Q: What surface does this 70-residue minibinder cover on alkylmercury lyase from Chloroflexota?

Target: MSHPTNIEPRNLAVRHFVYAHFVQHARPPSAAETAREFNMSAGQAEEIYQKLHRGHFLFLEPGSAHIRMANPFSARQSPFRVTTGRQTYAANCAWDMLGIPAMLGVDAQIEAECADCGGKITLAVKNGAVRHHNELIHFAVPFARWYDDLIFT

Starting binder: QITFDLSGVSREDVKELLEEKGKKYGSYDPEEMEKVLDAFEKAVKNPDESGHFIFLLKKYLYSNALKPPQ

Modelled complex:
């Protein structure tokens, strides 16, 4: 059973397209780009984005149909940068900087900024293993936030 | 060395999260879930393993997002 619960097949296909587009371009498709891909109106694509947002399958900028994030990817710049071959992605949080290479199944070089000290953090994922390049770094995320599909605060 | 704070979290807490989020995202796989839970147990005992636990957790939850729908 690999089909996500509570998502219509067409909306699931749109979600997949959004993720594939993120992977290919390091940014989400606009509603217009999705509309062209699926031969639908821009309004129909926007409606699907709103449904996906309400279901927490992706998140839009407030009051718009612009995708802000599709976990683990951020459409906005972030202090968590993940480079995989020719693409550099922005991760939503410290967990998602590991989540991007985990999801893609690829090696990655990661650069992050420490919120506590402002220093640069570097690490790598190589053959499914996390490799550290610098000093001890500790991230604290309360367990209640582990259920949060969007670290949007 | 990167570590993530796991204080106050039990194996059962992680299992419930995996079941709830895995069901939502279509990532339900008991064998893979056990690997994530085992990684959690190791990370509780050795904080140096917490990054690997997070890596496996995210792999479990989000790998299906890139698979074409059936």
């Amino acid at each position: 059973m690999s089909h996500p619960t509570n998502i219509e097949p067409r909306n699931l296909a749109v979600r997949h397209f959004v993720y594939a587009h993120f992977v290919q371009h390091a940014r989400p498709p606009s509603a217009a780009e999705t509309a062209r891909e699926f031969n639908m109106s821009a309004g129909q694509a926007e409606e699907i984005y709103q449904k996906l947002h309400r279901g927490h399958f992706l998140f839009l900028e407030p009051g718009s149909a612009h995708i802000r994030m599709a976990n683990p990817f951020s459409a906005r710049q972030s202090p968590f940068r993940v480079t995989t071959g020719r693409q550099t992605y922005a991760a939503n949080c410290a967990w998602d900087m590991l989540g991007i290479p985990a999801m893609l199944g690829v090696d990655a070089q990661i650069e992050a900024e420490c919120a506590d000290c402002g220093g640069k953090i570097t690490l790598a994922v190589k053959n499914g293993a996390v490799r550290h390049h610098n000093e001890l770094i500790h991230f604290a995320v309360p367990f209640a936030r582990w259920y949060d599909d969007l670290i949007f605060t | 060395q990167i570590t993530f704070d796991l204080s106050g979290v039990s194996r059962e807490d992680v299992k419930e999260l995996l079941e709830e989020k895995g069901k939502k995202y279509g990532s339900y796989d008991p064998e893979e879930m056990e690997k994530v839970l085992d990684a959690f147990e190791k990370a509780v005992k050795n904080p140096d393993e917490s990054g690997h636990f997070i890596f496996l957790l995210k792999k479990y939850l989000y790998s299906n997002a890139l698979k074409p729908p059936q």

A: It pairs with a target strand and lies across neighbouring, largely hydrophobic helices. Every structure and outcome here is computed, and none is measured.

Q: What does the binder swap pair K23E+K59L do?

A: The candidate badly underperforms the start in silico. Position 23 gains contact with target H3, while L59 touches target A102 as lysine does. Two positive charges disappear, but the contacts don't explain so large a drop.

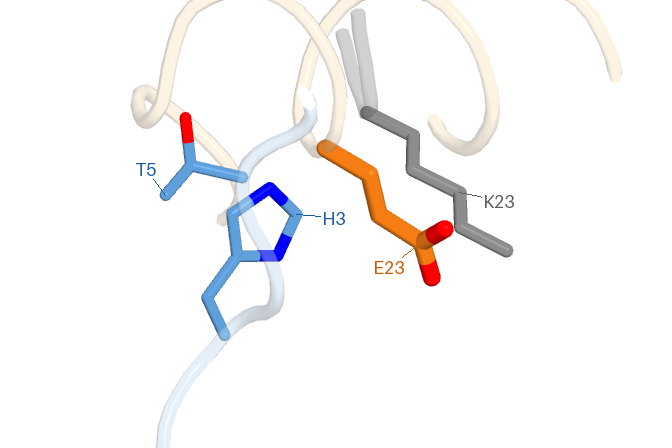
K23E near target H3 and T5, with the old side chain gray, the new one orange and target residues blue. Dashes in these pictures mark polar contacts in a single prediction; the description keeps to bonds found in a majority of the models.

Q: And G26F+I54V?

A: It is predicted to be harmless, without improving on the start. F26 newly reaches target I7 and L12, and the smaller V54 still meets target W95 and L98. Opposing effects could be cancelling.

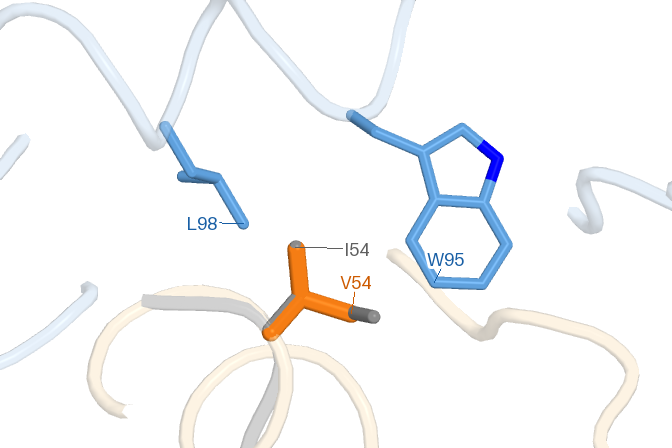
I54V beside target W95 and L98.

Q: What about F4L+F53L?

A: The modelled interaction gets weaker. Position 4 trades target A94 and L98 for W146, while position 53 nearly loses that tryptophan. Leucines may fill this hydrophobic surface less fully than rings.

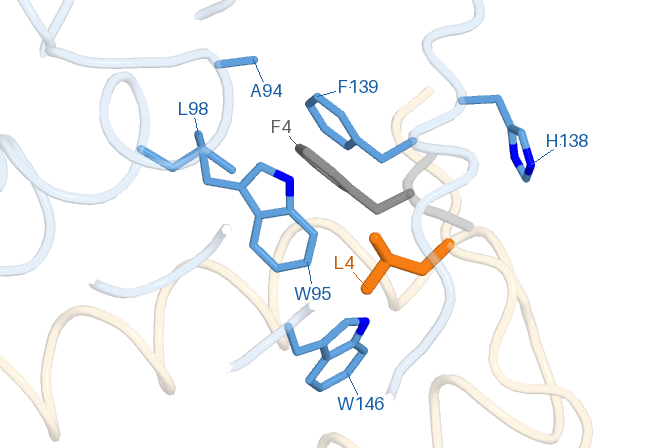
F4L among target A94, W95, L98 and W146.

Q: Does N64H matter?

A: The candidate ties with the start in silico. Neither side chain at this helix position holds a lasting target contact.

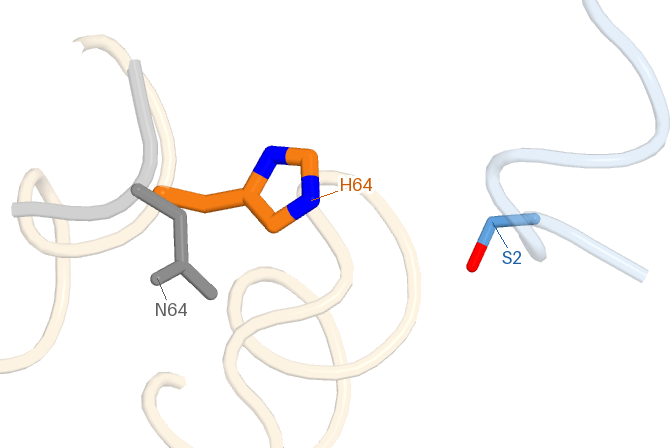
N64H with target S2.

Q: How does Q1N+Y28D fare?

A: It outperforms the start in silico and becomes the running best. N1 keeps a backbone bond to target I137 but drops glutamine's other contacts, and loop position 28 stays off the interface. Binder Y62 gains target D96 and G99, so the benefit may be indirect.

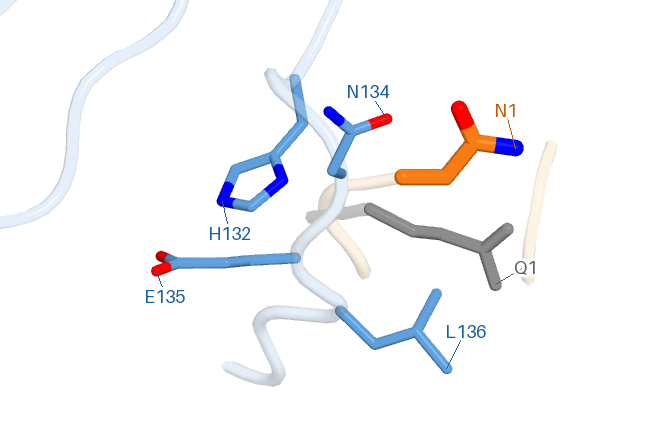
Q1N near target H132, N134 and L136.

Q: What if K23V+K58Y is added?

A: That is predicted to be harmful. V23 loses a faint contact. Y58 reaches more target residues than lysine, but replaces the salt bridge to target D96 with hydrogen bonds, and the binder shifts, unpairing from target I137.

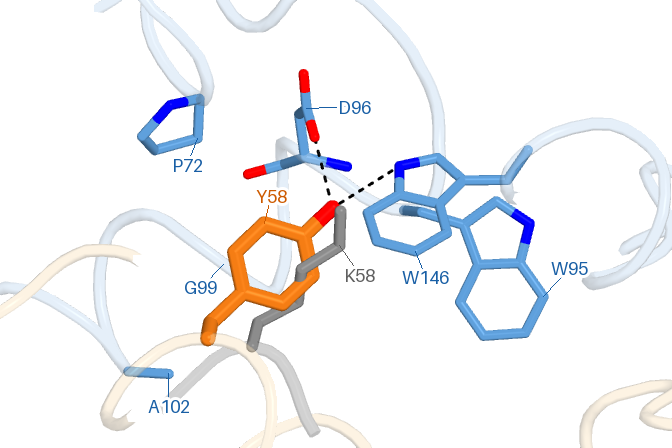
K58Y among target P72, W95, D96 and W146.

Q: And K24I+K58N?

A: It underperforms the running best in silico. I24 cannot make lysine's hydrogen bond to the backbone of target G55, and N58 bonds to target W95's backbone instead of pairing with D96. Both replacements at 58 remove that salt bridge, suggesting it matters, though neither comes alone.

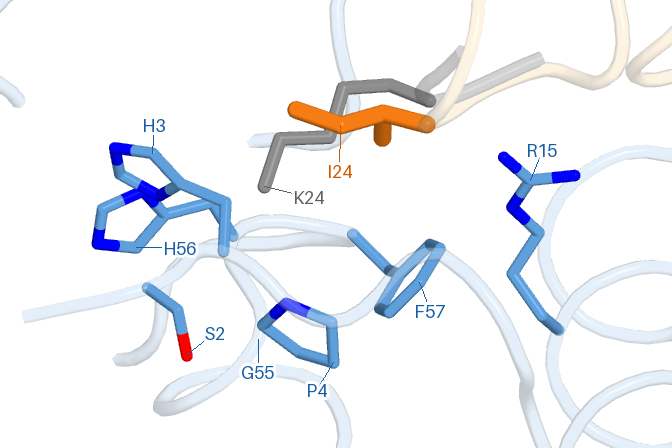
K24I near target R15, G55, H56 and F57.

Q: What comes of D5K+F55M?

A: The modelled interaction holds steady, and the running best stays. K5 preserves the backbone bond to target F139. M55 trades target P101 for L98 while keeping A102, V125 and G128, so flexible methionine may stand in for the ring.

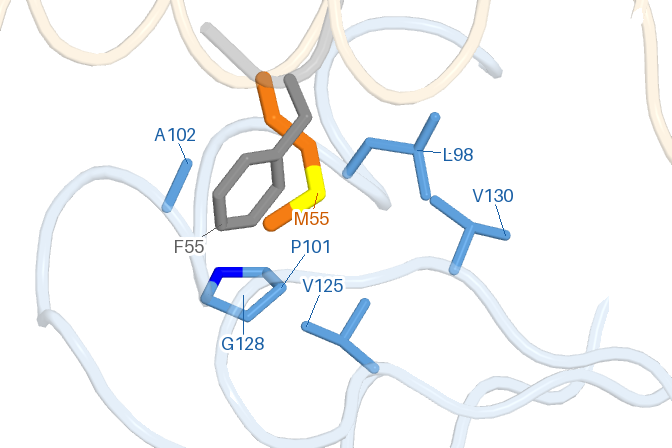
F55M among target L98, P101, A102 and V125.

Q: What does L57K do?

A: It is predicted to be very harmful, leaving no reliable binding arrangement. The leucine only grazes target W146, so it may mainly support the binder's own fold, where a buried charge would be costly.

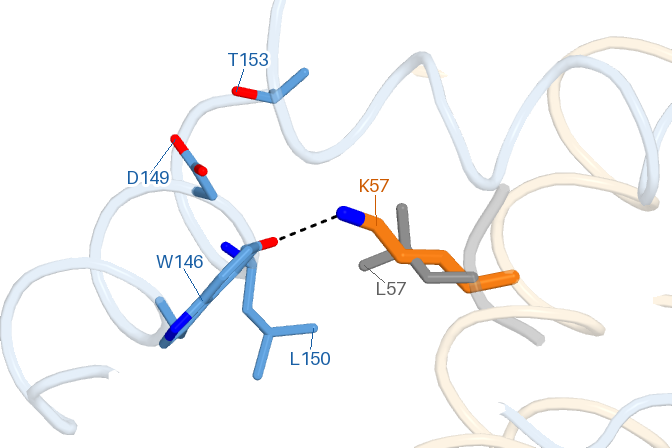
L57K near target W146, D149 and L150.

Q: How about I2V+G51D?

A: The modelled interaction gets stronger, and both swaps join the running best. Strand position 2 exchanges target V130 and I137 for the hydrophobic M97, I121 and L123, keeping F139. Where glycine hardly reaches the target, D51 rests on its V130 and hydrogen-bonds to its H132. Either swap could be responsible.

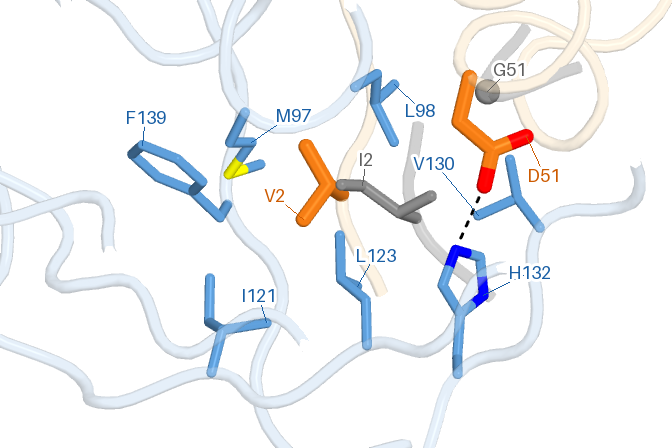
I2V+G51D with target M97, I121, L123, V130 and H132.

Q: What happens with K23H+F55H?

A: This candidate underperforms heavily in silico. Position 23 loses the backbone bond it now has with target T5. H55 keeps target A102 and G128 but loses V125 and V130, valines that probably suit a polar ring poorly.

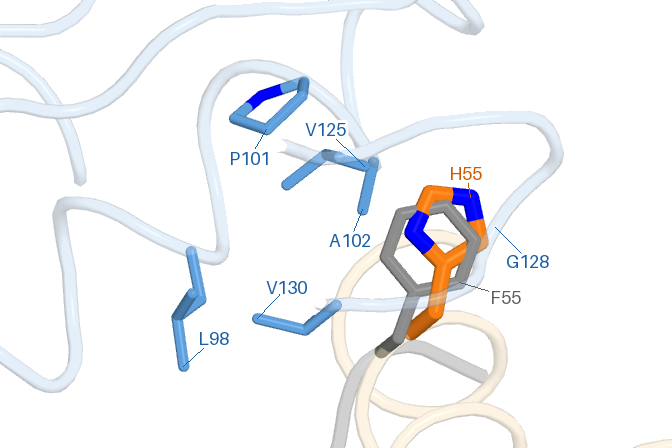
F55H among target A102, V125, G128 and V130.

Q: And K23N+P68A?

A: The modelled interaction gets much weaker. N23 gives up the backbone bond to target T5, and A68 only brushes target H16, which proline lies against. Losing proline's rigidity may also loosen the binder's tail.

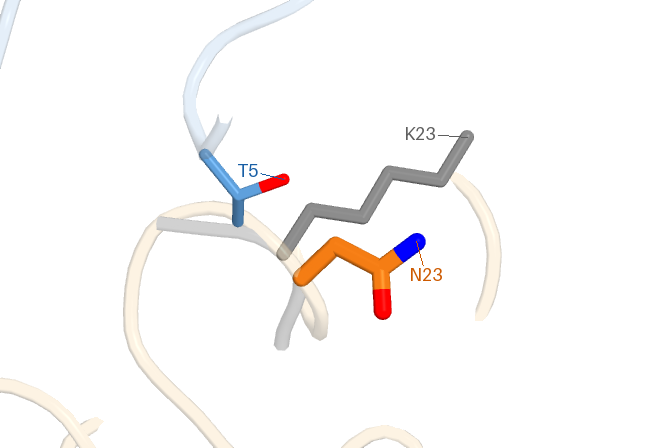
K23N beside target T5.

Q: What about H52Q alone?

A: It is predicted to be helpful and enters the running best. Histidine has no stable target partner here, whereas glutamine hydrogen-bonds to the backbone of target G128 and V130. Its flexible amide plausibly secures this end of the binder's helix.

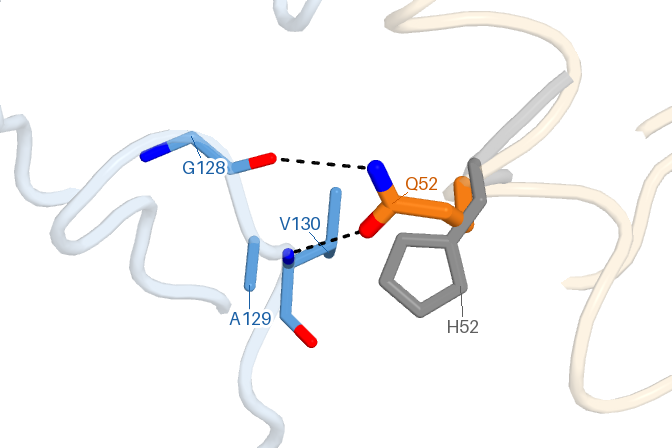
H52Q near target G128, A129 and V130.

Q: How does L17M+P68L compare?

A: In silico, it underperforms. M17 retains target W146 and L150 but loses Y147, perhaps fitting less snugly than branched leucine. L68 still meets target H16, although nearby binder A65 loses its backbone bond to target R15.

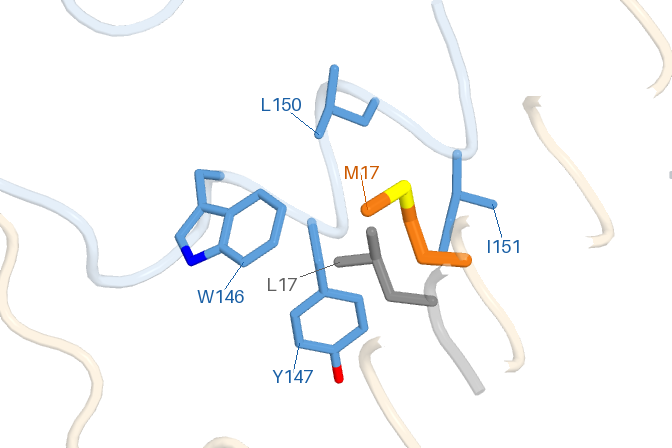
L17M beside target W146, Y147 and L150.

Q: What about adding one hydroxyl and removing another, with F4Y+Y62F?

A: The pair is predicted to be harmful. Y4 gains a bond to target A94's backbone but loses V141, while F62 loses target G99 and the hydrogen bond to D96. A hydroxyl may be more useful beside that acid than in the hydrophobic pocket.

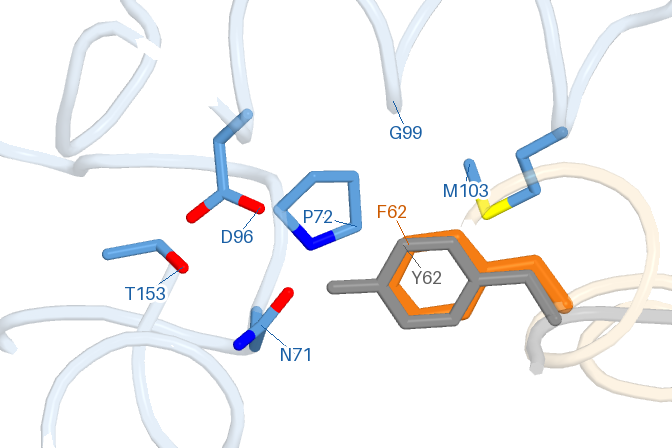
Y62F among target N71, P72, D96, G99 and M103.

Q: And N1H+I54R?

A: The modelled interaction becomes far weaker. H1 forfeits asparagine's hydrogen bond to target H132 and its backbone pairing. R54 still meets target W95 and L98 and adds a bond to A94's backbone, but its charge probably suits that nonpolar patch poorly.

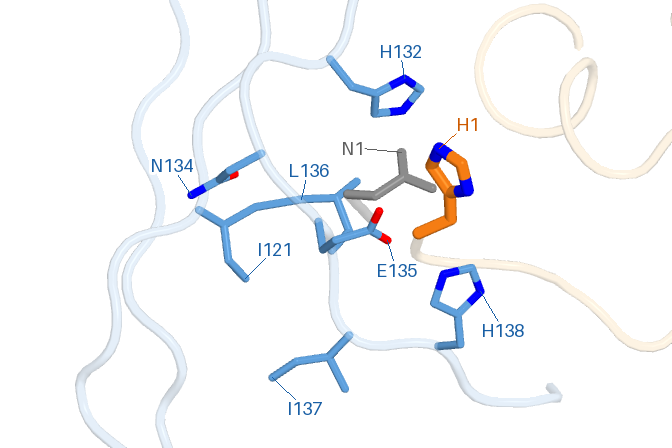
N1H near target H132, N134, I137 and H138.

Q: What does K24W+F55L give?

A: It underperforms by a wide margin in silico. W24 picks up target H3, R15 and H56 but loses F57 and the G55 bond. L55 trades target P101, A102 and G128 for L98 and A129, so hydrophobicity alone may not suffice there.

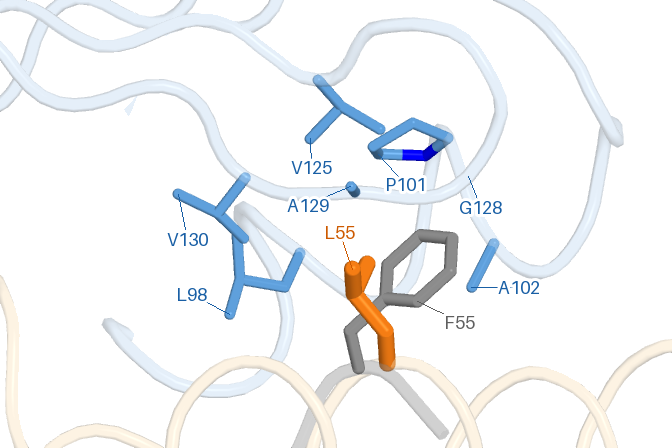
F55L among target L98, P101, A102, G128 and A129.

Q: Which candidate is best overall?

A: The one carrying Q1N+I2V+Y28D+G51D+H52Q. It far outperforms the start in silico, with a confidently predicted interface.

Its sequence: NVTFDLSGVSREDVKELLEEKGKKYGSDDPEEMEKVLDAFEKAVKNPDESDQFIFLLKKYLYSNALKPPQ

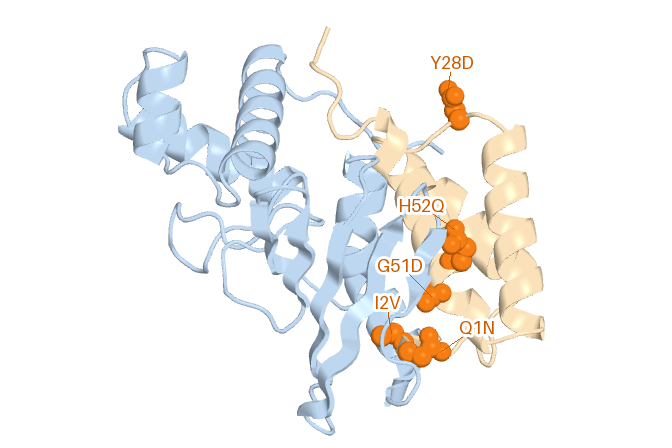
The final complex, with the target pale blue, the binder pale orange and side chains that differ from the start as orange spheres.

Q: So what does this target want from a binder?

A: The predictions favor a binder strand paired along target I137 to V141, with compact N1 and V2 and aromatic F4. They favor hydrophobic binder side chains at 17, against target W146 and Y147, and at 54, against target W95 and L98. Phenylalanine, or perhaps methionine, suits binder position 55.

Around that core they favor specific polar partners: binder D51 with target H132, binder Q52 and K24 with the target's backbone, and binder K58 and Y62 with target D96. They argue against lysine at binder position 57 and, less certainly, against charge at 54, polarity at 55, or replacing K23 or P68. Among the gains, only H52Q is isolated, so most of these preferences are inferences from paired swaps.